The target was an Hpt domain-containing protein from bacteria.

Target sequence: MIPQNQPGPLRISIDPDLRDLIPGFLQNRRLDIQALQEAVVVGNFDTIRTVGHRMRGDGGGYGFHMISEIGHALETAALQKNSQEITVRVQELTTYLGRIEVVYE

Starting nanobody, numbered sequentially along the chain: QVQLQESGGGLVQAGGSLRLSCAASGNIDDDDDYGWYRQAPGKEREFVAAILSGDITYYADSVKGRFTISRDNAKNTVYLQMNSLKPEDTAVYYCASVGRRYWGQGTQVTVSS

Modelled complex:
């Protein structure tokens, strides 16, 4: 067997005090993806800004730095009504959630 | 920033009930995830229950079926209804704004045999 060019999972170290909440937190991010995809289709930039703002705060609080950065980018793109950037960031969030491996230390 | 004010602790006989309240104020629009933790003397703080966006709830195995977390968004208050209390539930109970990592000052619950 020869390992190929498969990227490994993204290991994210999270406060053990949050262990029991992480599945719910991540599920809410998946619901956010659905809400963002619907909002961008209809041009509801207020919803995108609000979701992005919440992701920015909650991402940071739970220790998911990348989620916080994506939330900030979504908020900024919504203020600029930049649907292309919003679509890119939604795909980035989708990819990120599929790659993470949470460890508790 | 968010301020959390706990109430409802006290002394109760085993088998009894208590309802804890946690009133949230300040910049509450930034965080919608709240939880309860507890710490008994000489023990590490442990998770009890949480209520997240969409009213999704989680419970520690030790309290499932006995404790219920809920909230009243009109009052910005989170509740922990504690039934069938045991001496092992004796602890200081802390309300937390999970996403912002703010903690209340704690309320003492003492369950006597």

All structures and binding effects described here were inferred by computation, and none was measured.

## Design 1: S53A/R101W

The first design paired S53A in CDR2 with R101W in CDR3. The backbone of binder S53 had hydrogen-bonded to target N28, and binder R101 had formed a salt bridge with target D15.

The S53A/R101W variant's predicted affinity was lower than that of the baseline, the starting nanobody. It could not be placed reliably on the target. Tryptophan cannot form a salt bridge, a plausible cause, although the two replacements were not separated.

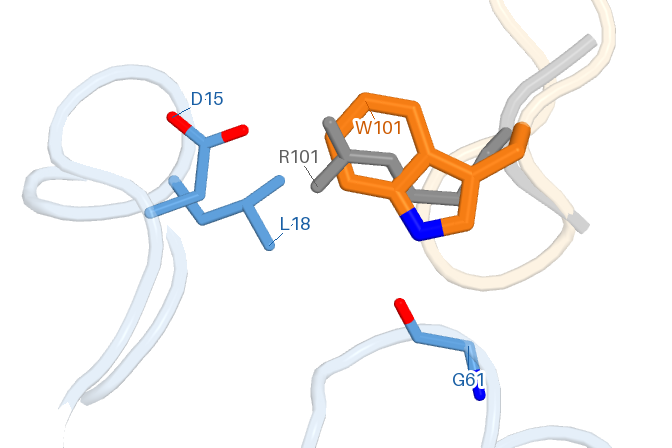
R101W overlaid on the earlier pose near target D15, L18 and G61, with the old side chain gray, the new one orange and target residues blue. Only one of the repeated predictions is pictured each time, with dashes for its possible hydrogen bonds; the discussion ignores those that don't recur across predictions.

## Design 2: Y58M

Y58M replaced a CDR2 tyrosine that hydrogen-bonded to the backbone of target G24.

Against the target, the Y58M variant was predicted to perform better than the baseline, and it became the new baseline. The methionine lay against target L21 and G24. A flexible, nonpolar chain probably suited this hydrophobic stretch of helix well enough to outweigh the lost hydrogen bond.

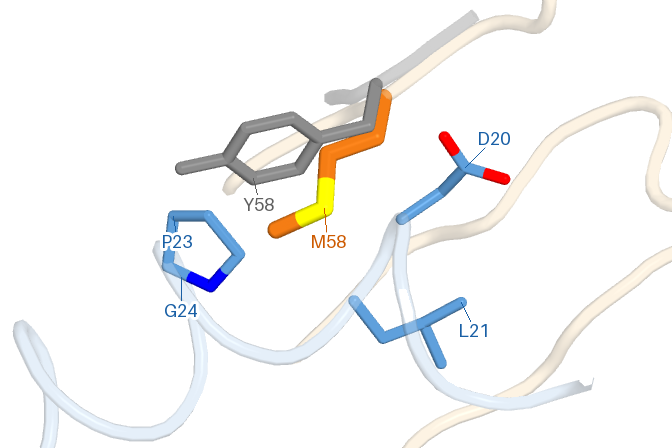
Y58M beside target D20, L21, P23 and G24.

## Design 3: G99D

G99D added a side chain to a CDR3 glycine that only grazed target G57, D58 and G61.

Bearing G99D, the binder was predicted to bind far less strongly, and no dependable pose emerged. The aspartate likely brought bulk into a narrow space and negative charge close to target D58.

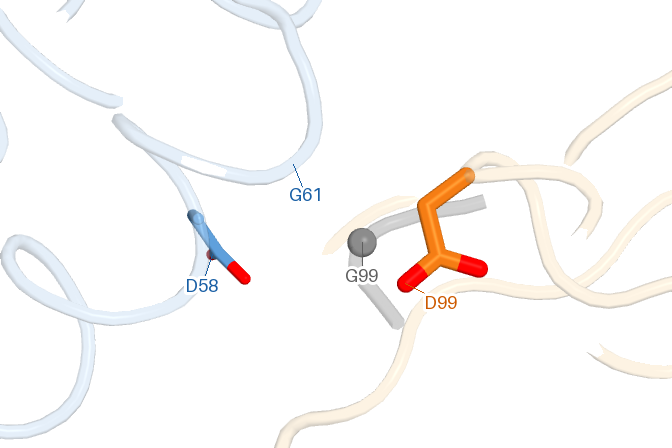
G99D near target D58 and G61.

## Design 4: D29E

D29E lengthened an acidic CDR1 residue that had only faint contact with target H53.

The D29E variant's modelled grip on the target was tighter than before, and the replacement was carried forward. The glutamate hydrogen-bonded to target H53. Its extra methylene apparently gave the same charged group the reach it had lacked.

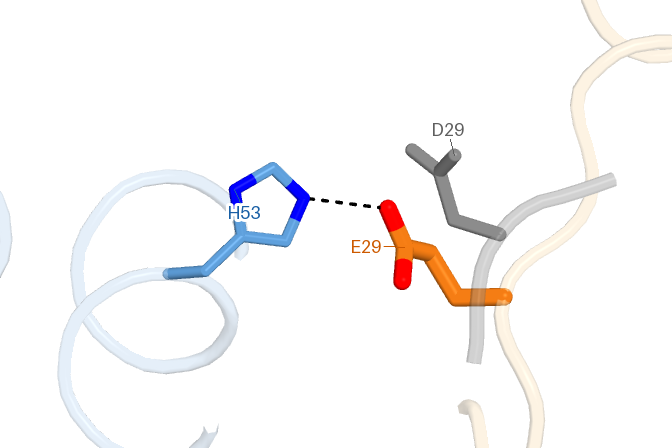
D29E beside target H53.

## Design 5: R101E

R101E reversed the charge of the binder arginine that paired with target D15 and rested against target G61.

The R101E complex was computed to hold together much less tightly than the baseline, and its arrangement was uncertain. An acid facing target D15 would be expected to turn attraction into repulsion.

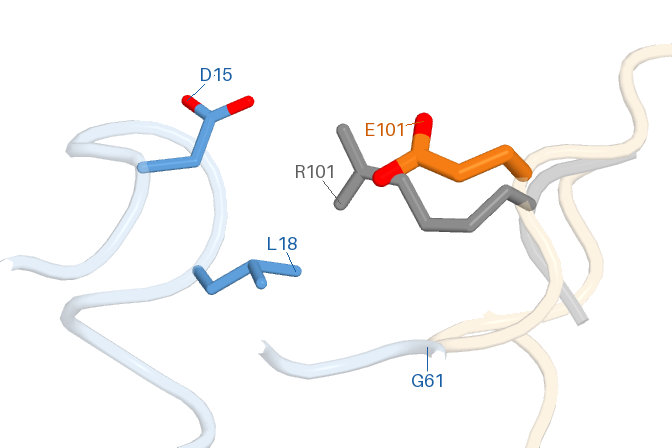
R101E overlaid on the earlier pose near target D15, L18 and G61.

## Design 6: L52F

L52F enlarged a CDR2 leucine that sat against target L21 and G24.

The bottom line on L52F was much poorer predicted binding. The variant had no well-defined placement. Both residues are hydrophobic, so shape was the likelier problem: a rigid ring may not have fitted where leucine approached the helix closely.

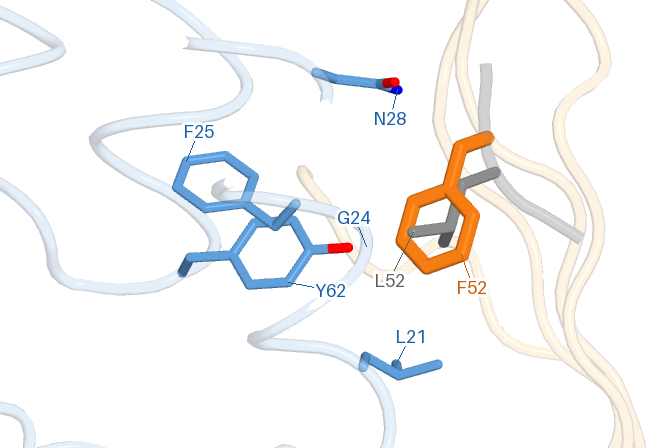
L52F among target L21, G24, F25, N28 and Y62.

## Design 7: G54Y

G54Y put a large side chain on a CDR2 glycine that had no lasting contact with the target.

The G54Y variant's computed affinity was higher than the baseline's, so the tyrosine was kept. It leaned on target N28 and L31 and hydrogen-bonded to target D32 and R54. A ring with a polar tip seemed to suit this previously unused patch of greasy and charged residues.

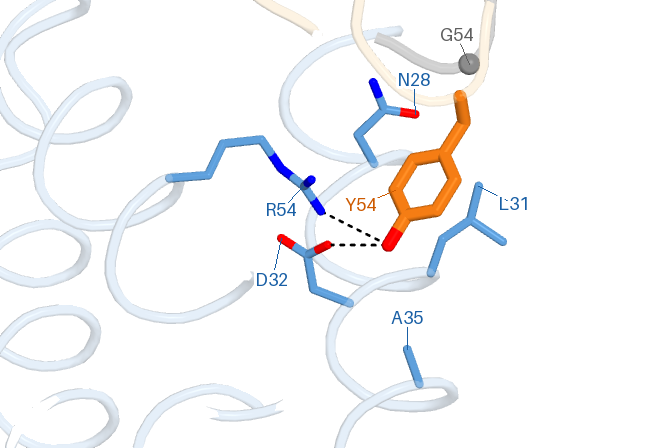
G54Y beside target N28, L31, D32, A35 and R54.

## Design 8: R101K

R101K exchanged one basic residue for another. Binder R101 had a salt bridge to target D15 and a hydrogen bond to the backbone of target G61.

In the prediction, the R101K variant performed about on par with the baseline, which retained arginine. Lysine preserved the salt bridge but not the hydrogen bond, suggesting that positive charge was what mattered most here.

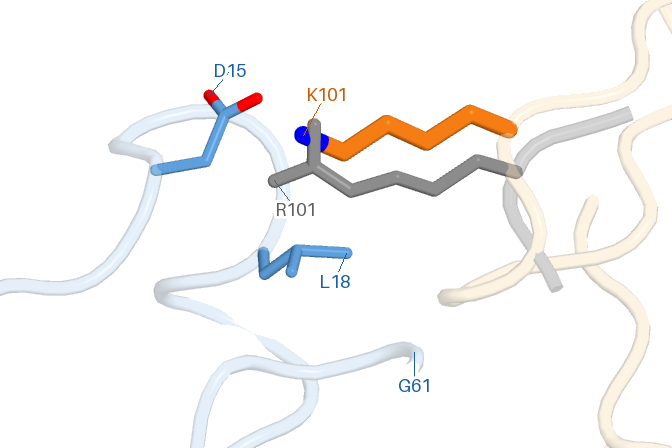
R101K near target D15, L18 and G61.

## Design 9: S53G/Y54R

S53G/Y54R changed neighbouring CDR2 residues. Binder S53 had hydrogen-bonded to target N28, partly through its backbone, and touched target R54. Binder Y54 had contacted target N28, L31, D32 and R54.

Bearing S53G/Y54R, the binder was expected to bind more strongly, and both replacements entered the baseline. G53 kept the backbone bond to target N28. The new arginine hydrogen-bonded to the side chain and backbone of target N28, lay along L31 and formed a salt bridge with target D32, despite the like charge of target R29 nearby.

In CDR1, the binder's D30 backbone and its own D32 engaged target R54, and that D32 no longer sat close to target D58. Better charge pairing probably helped, but neither replacement could be credited alone.

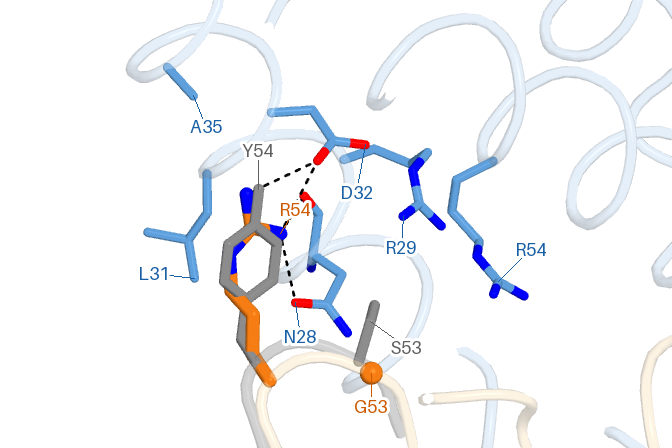
S53G/Y54R near target N28, R29, L31, D32 and R54.

## Design 10: R101D

R101D placed a short acid where the binder's arginine bonded to target D15 and the G61 backbone.

The R101D variant's predicted grip was looser than before. The aspartate made no persistent contact with the target. Taken with tryptophan, glutamate and lysine, this pointed to a need for a long, positive side chain opposite target D15.

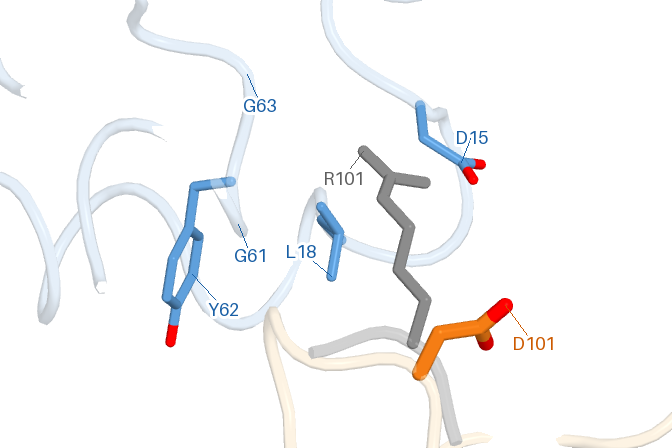
R101D near target D15, L18, G61, Y62 and G63.

## Design 11: D33W

D33W replaced a CDR1 aspartate that hydrogen-bonded to target Y62 and nestled against it, while lying near the like-charged target D58.

The D33W complex was predicted to be far less tight than the baseline. The binder adopted a different pose, with the tryptophan against target Q37, V40, V41 and T87. The original site probably depended on the small acid's bond to Y62, and the new contacts did not compensate.

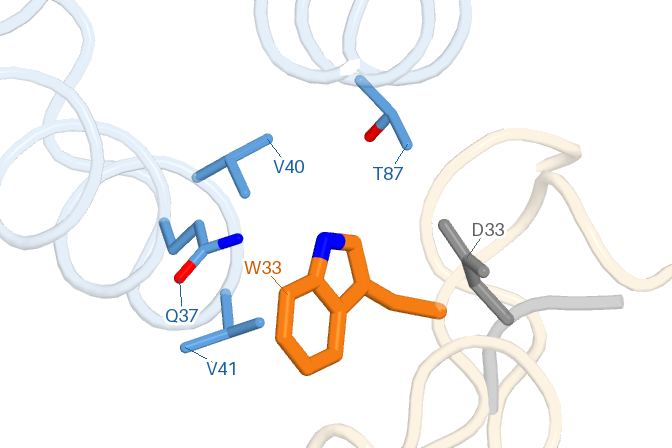
D33W beside target Q37, V40, V41 and T87, with the two binders superimposed.

## Design 12: M58Y

M58Y restored the starting tyrosine in place of the binder methionine, which by then touched target D20, L21 and G24.

For M58Y, the computed result was poorer binding. The tyrosine covered the same residues and regained its hydrogen bond to the target G24 backbone, so local contacts did not explain the decline.

CDR1 shifted, however. Binder D30 took over target H53 from E29, the bonds from binder D30 and D32 to target R54 were lost, and binder D31 approached the like-charged target D58. The cost may have arisen there.

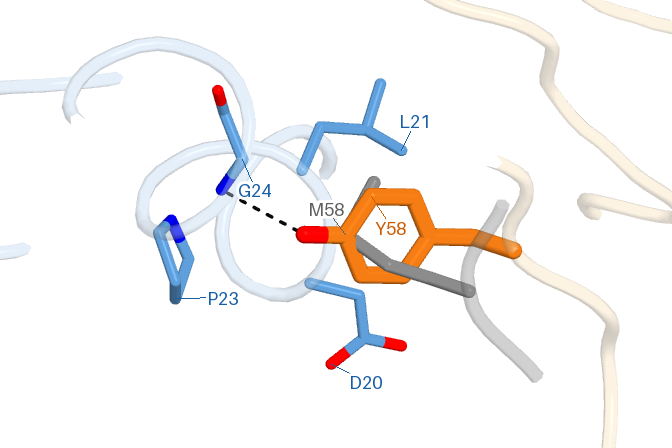
M58Y beside target D20, L21, P23 and G24.

## Design 13: I56N

I56N made polar a CDR2 isoleucine that rested on target Q27.

The I56N variant's modelled affinity was lower than the baseline's. The asparagine hydrogen-bonded to the target G24 backbone and to N28. The binder L52 backbone also bonded to target N28, while binder G53 and R54 lost their hydrogen bonds to it. The new polar group seemed to displace a better arrangement around N28.

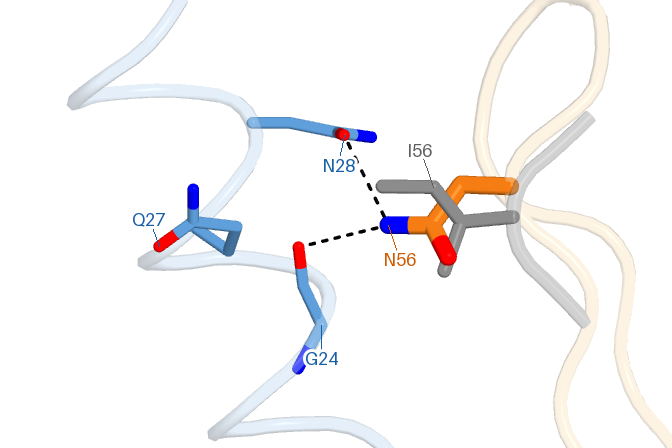
I56N near target G24, Q27 and N28.

## Design 14: G53K

G53K added a long basic side chain to the binder glycine whose backbone bonded to target N28.

Against the target, the G53K variant was computed to perform much like the baseline, and glycine stayed. Lysine kept the backbone bond, touched target R54 and D58, and formed a salt bridge with D58. Meanwhile, binder D30 replaced E29 at target H53, and binder D30 and D32 lost their bonds to target R54. Gains and losses apparently cancelled.

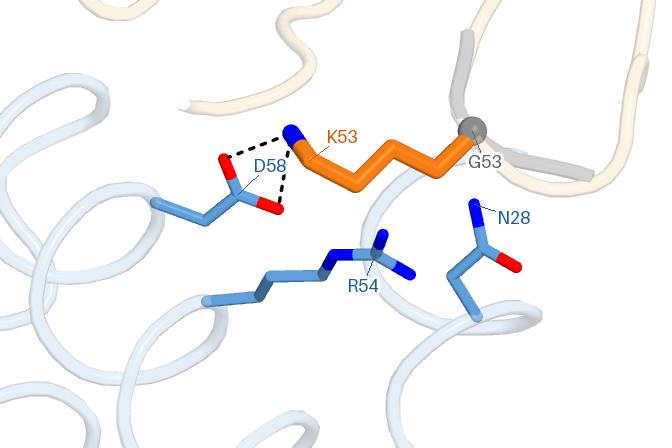
G53K near target N28, R54 and D58.

## Design 15: D30L/D31W

D30L/D31W made two CDR1 acids hydrophobic. The binder D30 backbone had hydrogen-bonded to target R54, which binder D31 only brushed.

Bearing D30L/D31W, the binder was predicted to bind less strongly. The tryptophan lay against target R54, but the leucine found no stable partner. Binder D32 lost its salt bridge to target R54, and binder M58 left target G24. This basic patch probably preferred an acidic loop, though the individual effects were unresolved.

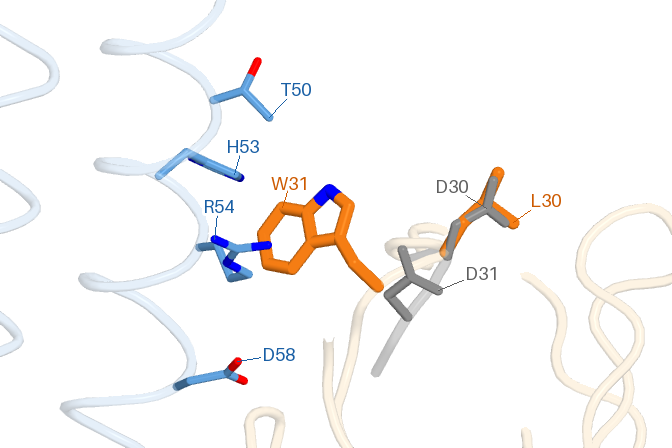
D30L/D31W near target T50, H53, R54 and D58.

## Design 16: D30S/D33L

D30S/D33L removed the binder aspartates that bonded to target R54, through the D30 backbone, and to target Y62, through D33.

The D30S/D33L variant's expected grip was far looser than before. The pose changed, leaving the serine without a regular contact and the leucine against target L10 and R99. The resemblance to D33W suggested position 33 as a cause, but D30S may have contributed.

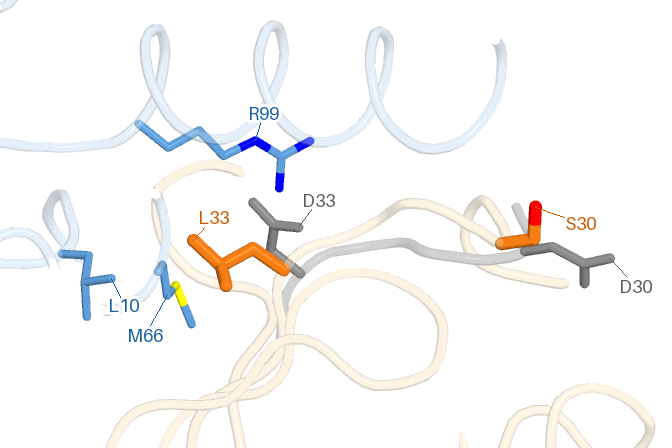
D30S/D33L with target L10, M66 and R99, the two binders superimposed.

## Design 17: D32E/R54H

D32E/R54H altered both sides of a reciprocal charge pairing. Binder D32 had formed a salt bridge with target R54. Binder R54 had formed one with target D32, besides bonding to N28 and touching L31.

The D32E/R54H complex was modelled as much less tight than the baseline. The glutamate scarcely met target R54, and the histidine touched target N28 and L31 without the polar bonds. Losing the salt bridges was the likely cost, with each replacement's share unknown. Unlike at position 29, a longer acid gained no bond.

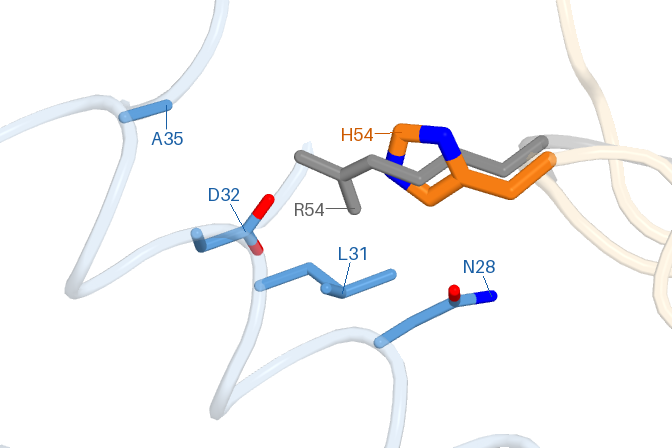
R54H beside target N28, L31, D32 and A35.

## Design 18: D33N

D33N removed the charge, while keeping the size, of the binder aspartate that bonded to target Y62 near target D58.

The bottom line on D33N was far poorer predicted binding, without a trustworthy pose. Relieving the apparent repulsion from target D58 had not helped. Since tryptophan, leucine and asparagine all accompanied large losses, the carboxylate itself probably mattered, perhaps as a strong hydrogen-bond acceptor for target Y62.

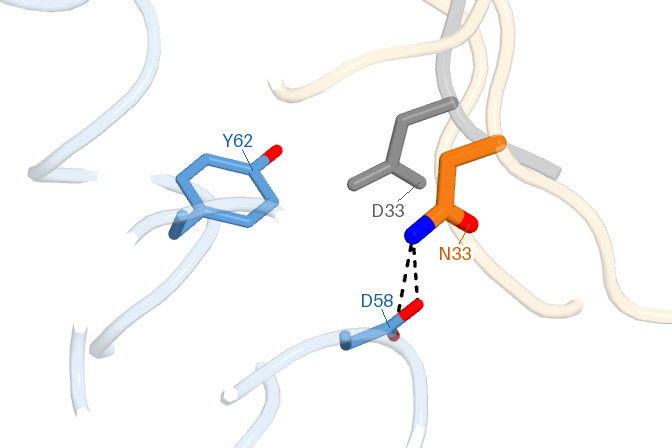
D33N near target D58 and Y62.

## What the predictions favored

Design 9 was the best overall, carrying D29E/S53G/G54R/Y58M relative to the start. It was predicted to bind far better than the starting nanobody, with a confidently modelled interface.

Final sequence: QVQLQESGGGLVQAGGSLRLSCAASGNIEDDDDYGWYRQAPGKEREFVAAILGRDITMYADSVKGRFTISRDNAKNTVYLQMNSLKPEDTAVYYCASVGRRYWGQGTQVTVSS

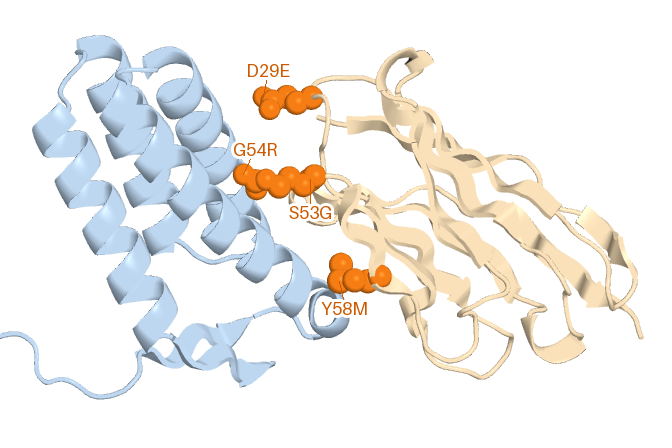
The whole final complex, with the target pale blue, the binder pale orange and side chains that differ from the start as orange spheres.

The predictions favored a hydrophobic centre around target L21, formed by binder F47, A50, L52, M58 and V98. Leucine was preferred to phenylalanine at 52, and methionine to tyrosine at 58. Binder Y37 and R45 held target D17, although neither was varied.

Around that centre, the models favored matched charges. Binder position 101 needed arginine or lysine for target D15. Position 54 did best with arginine, alongside G53, reaching target N28, L31 and D32. CDR1 did best when acidic, with E29 reaching target H53 and R54, D30 and D32 engaging target R54, and D33 bonding to target Y62.

The predictions argued against acids at binder positions 99 and 101, any tested replacement of D33, and a hydrophobic pair at 30 and 31. They also disfavored trading isoleucine at 56 for asparagine, whose new hydrogen bonds came at the expense of existing ones to target N28.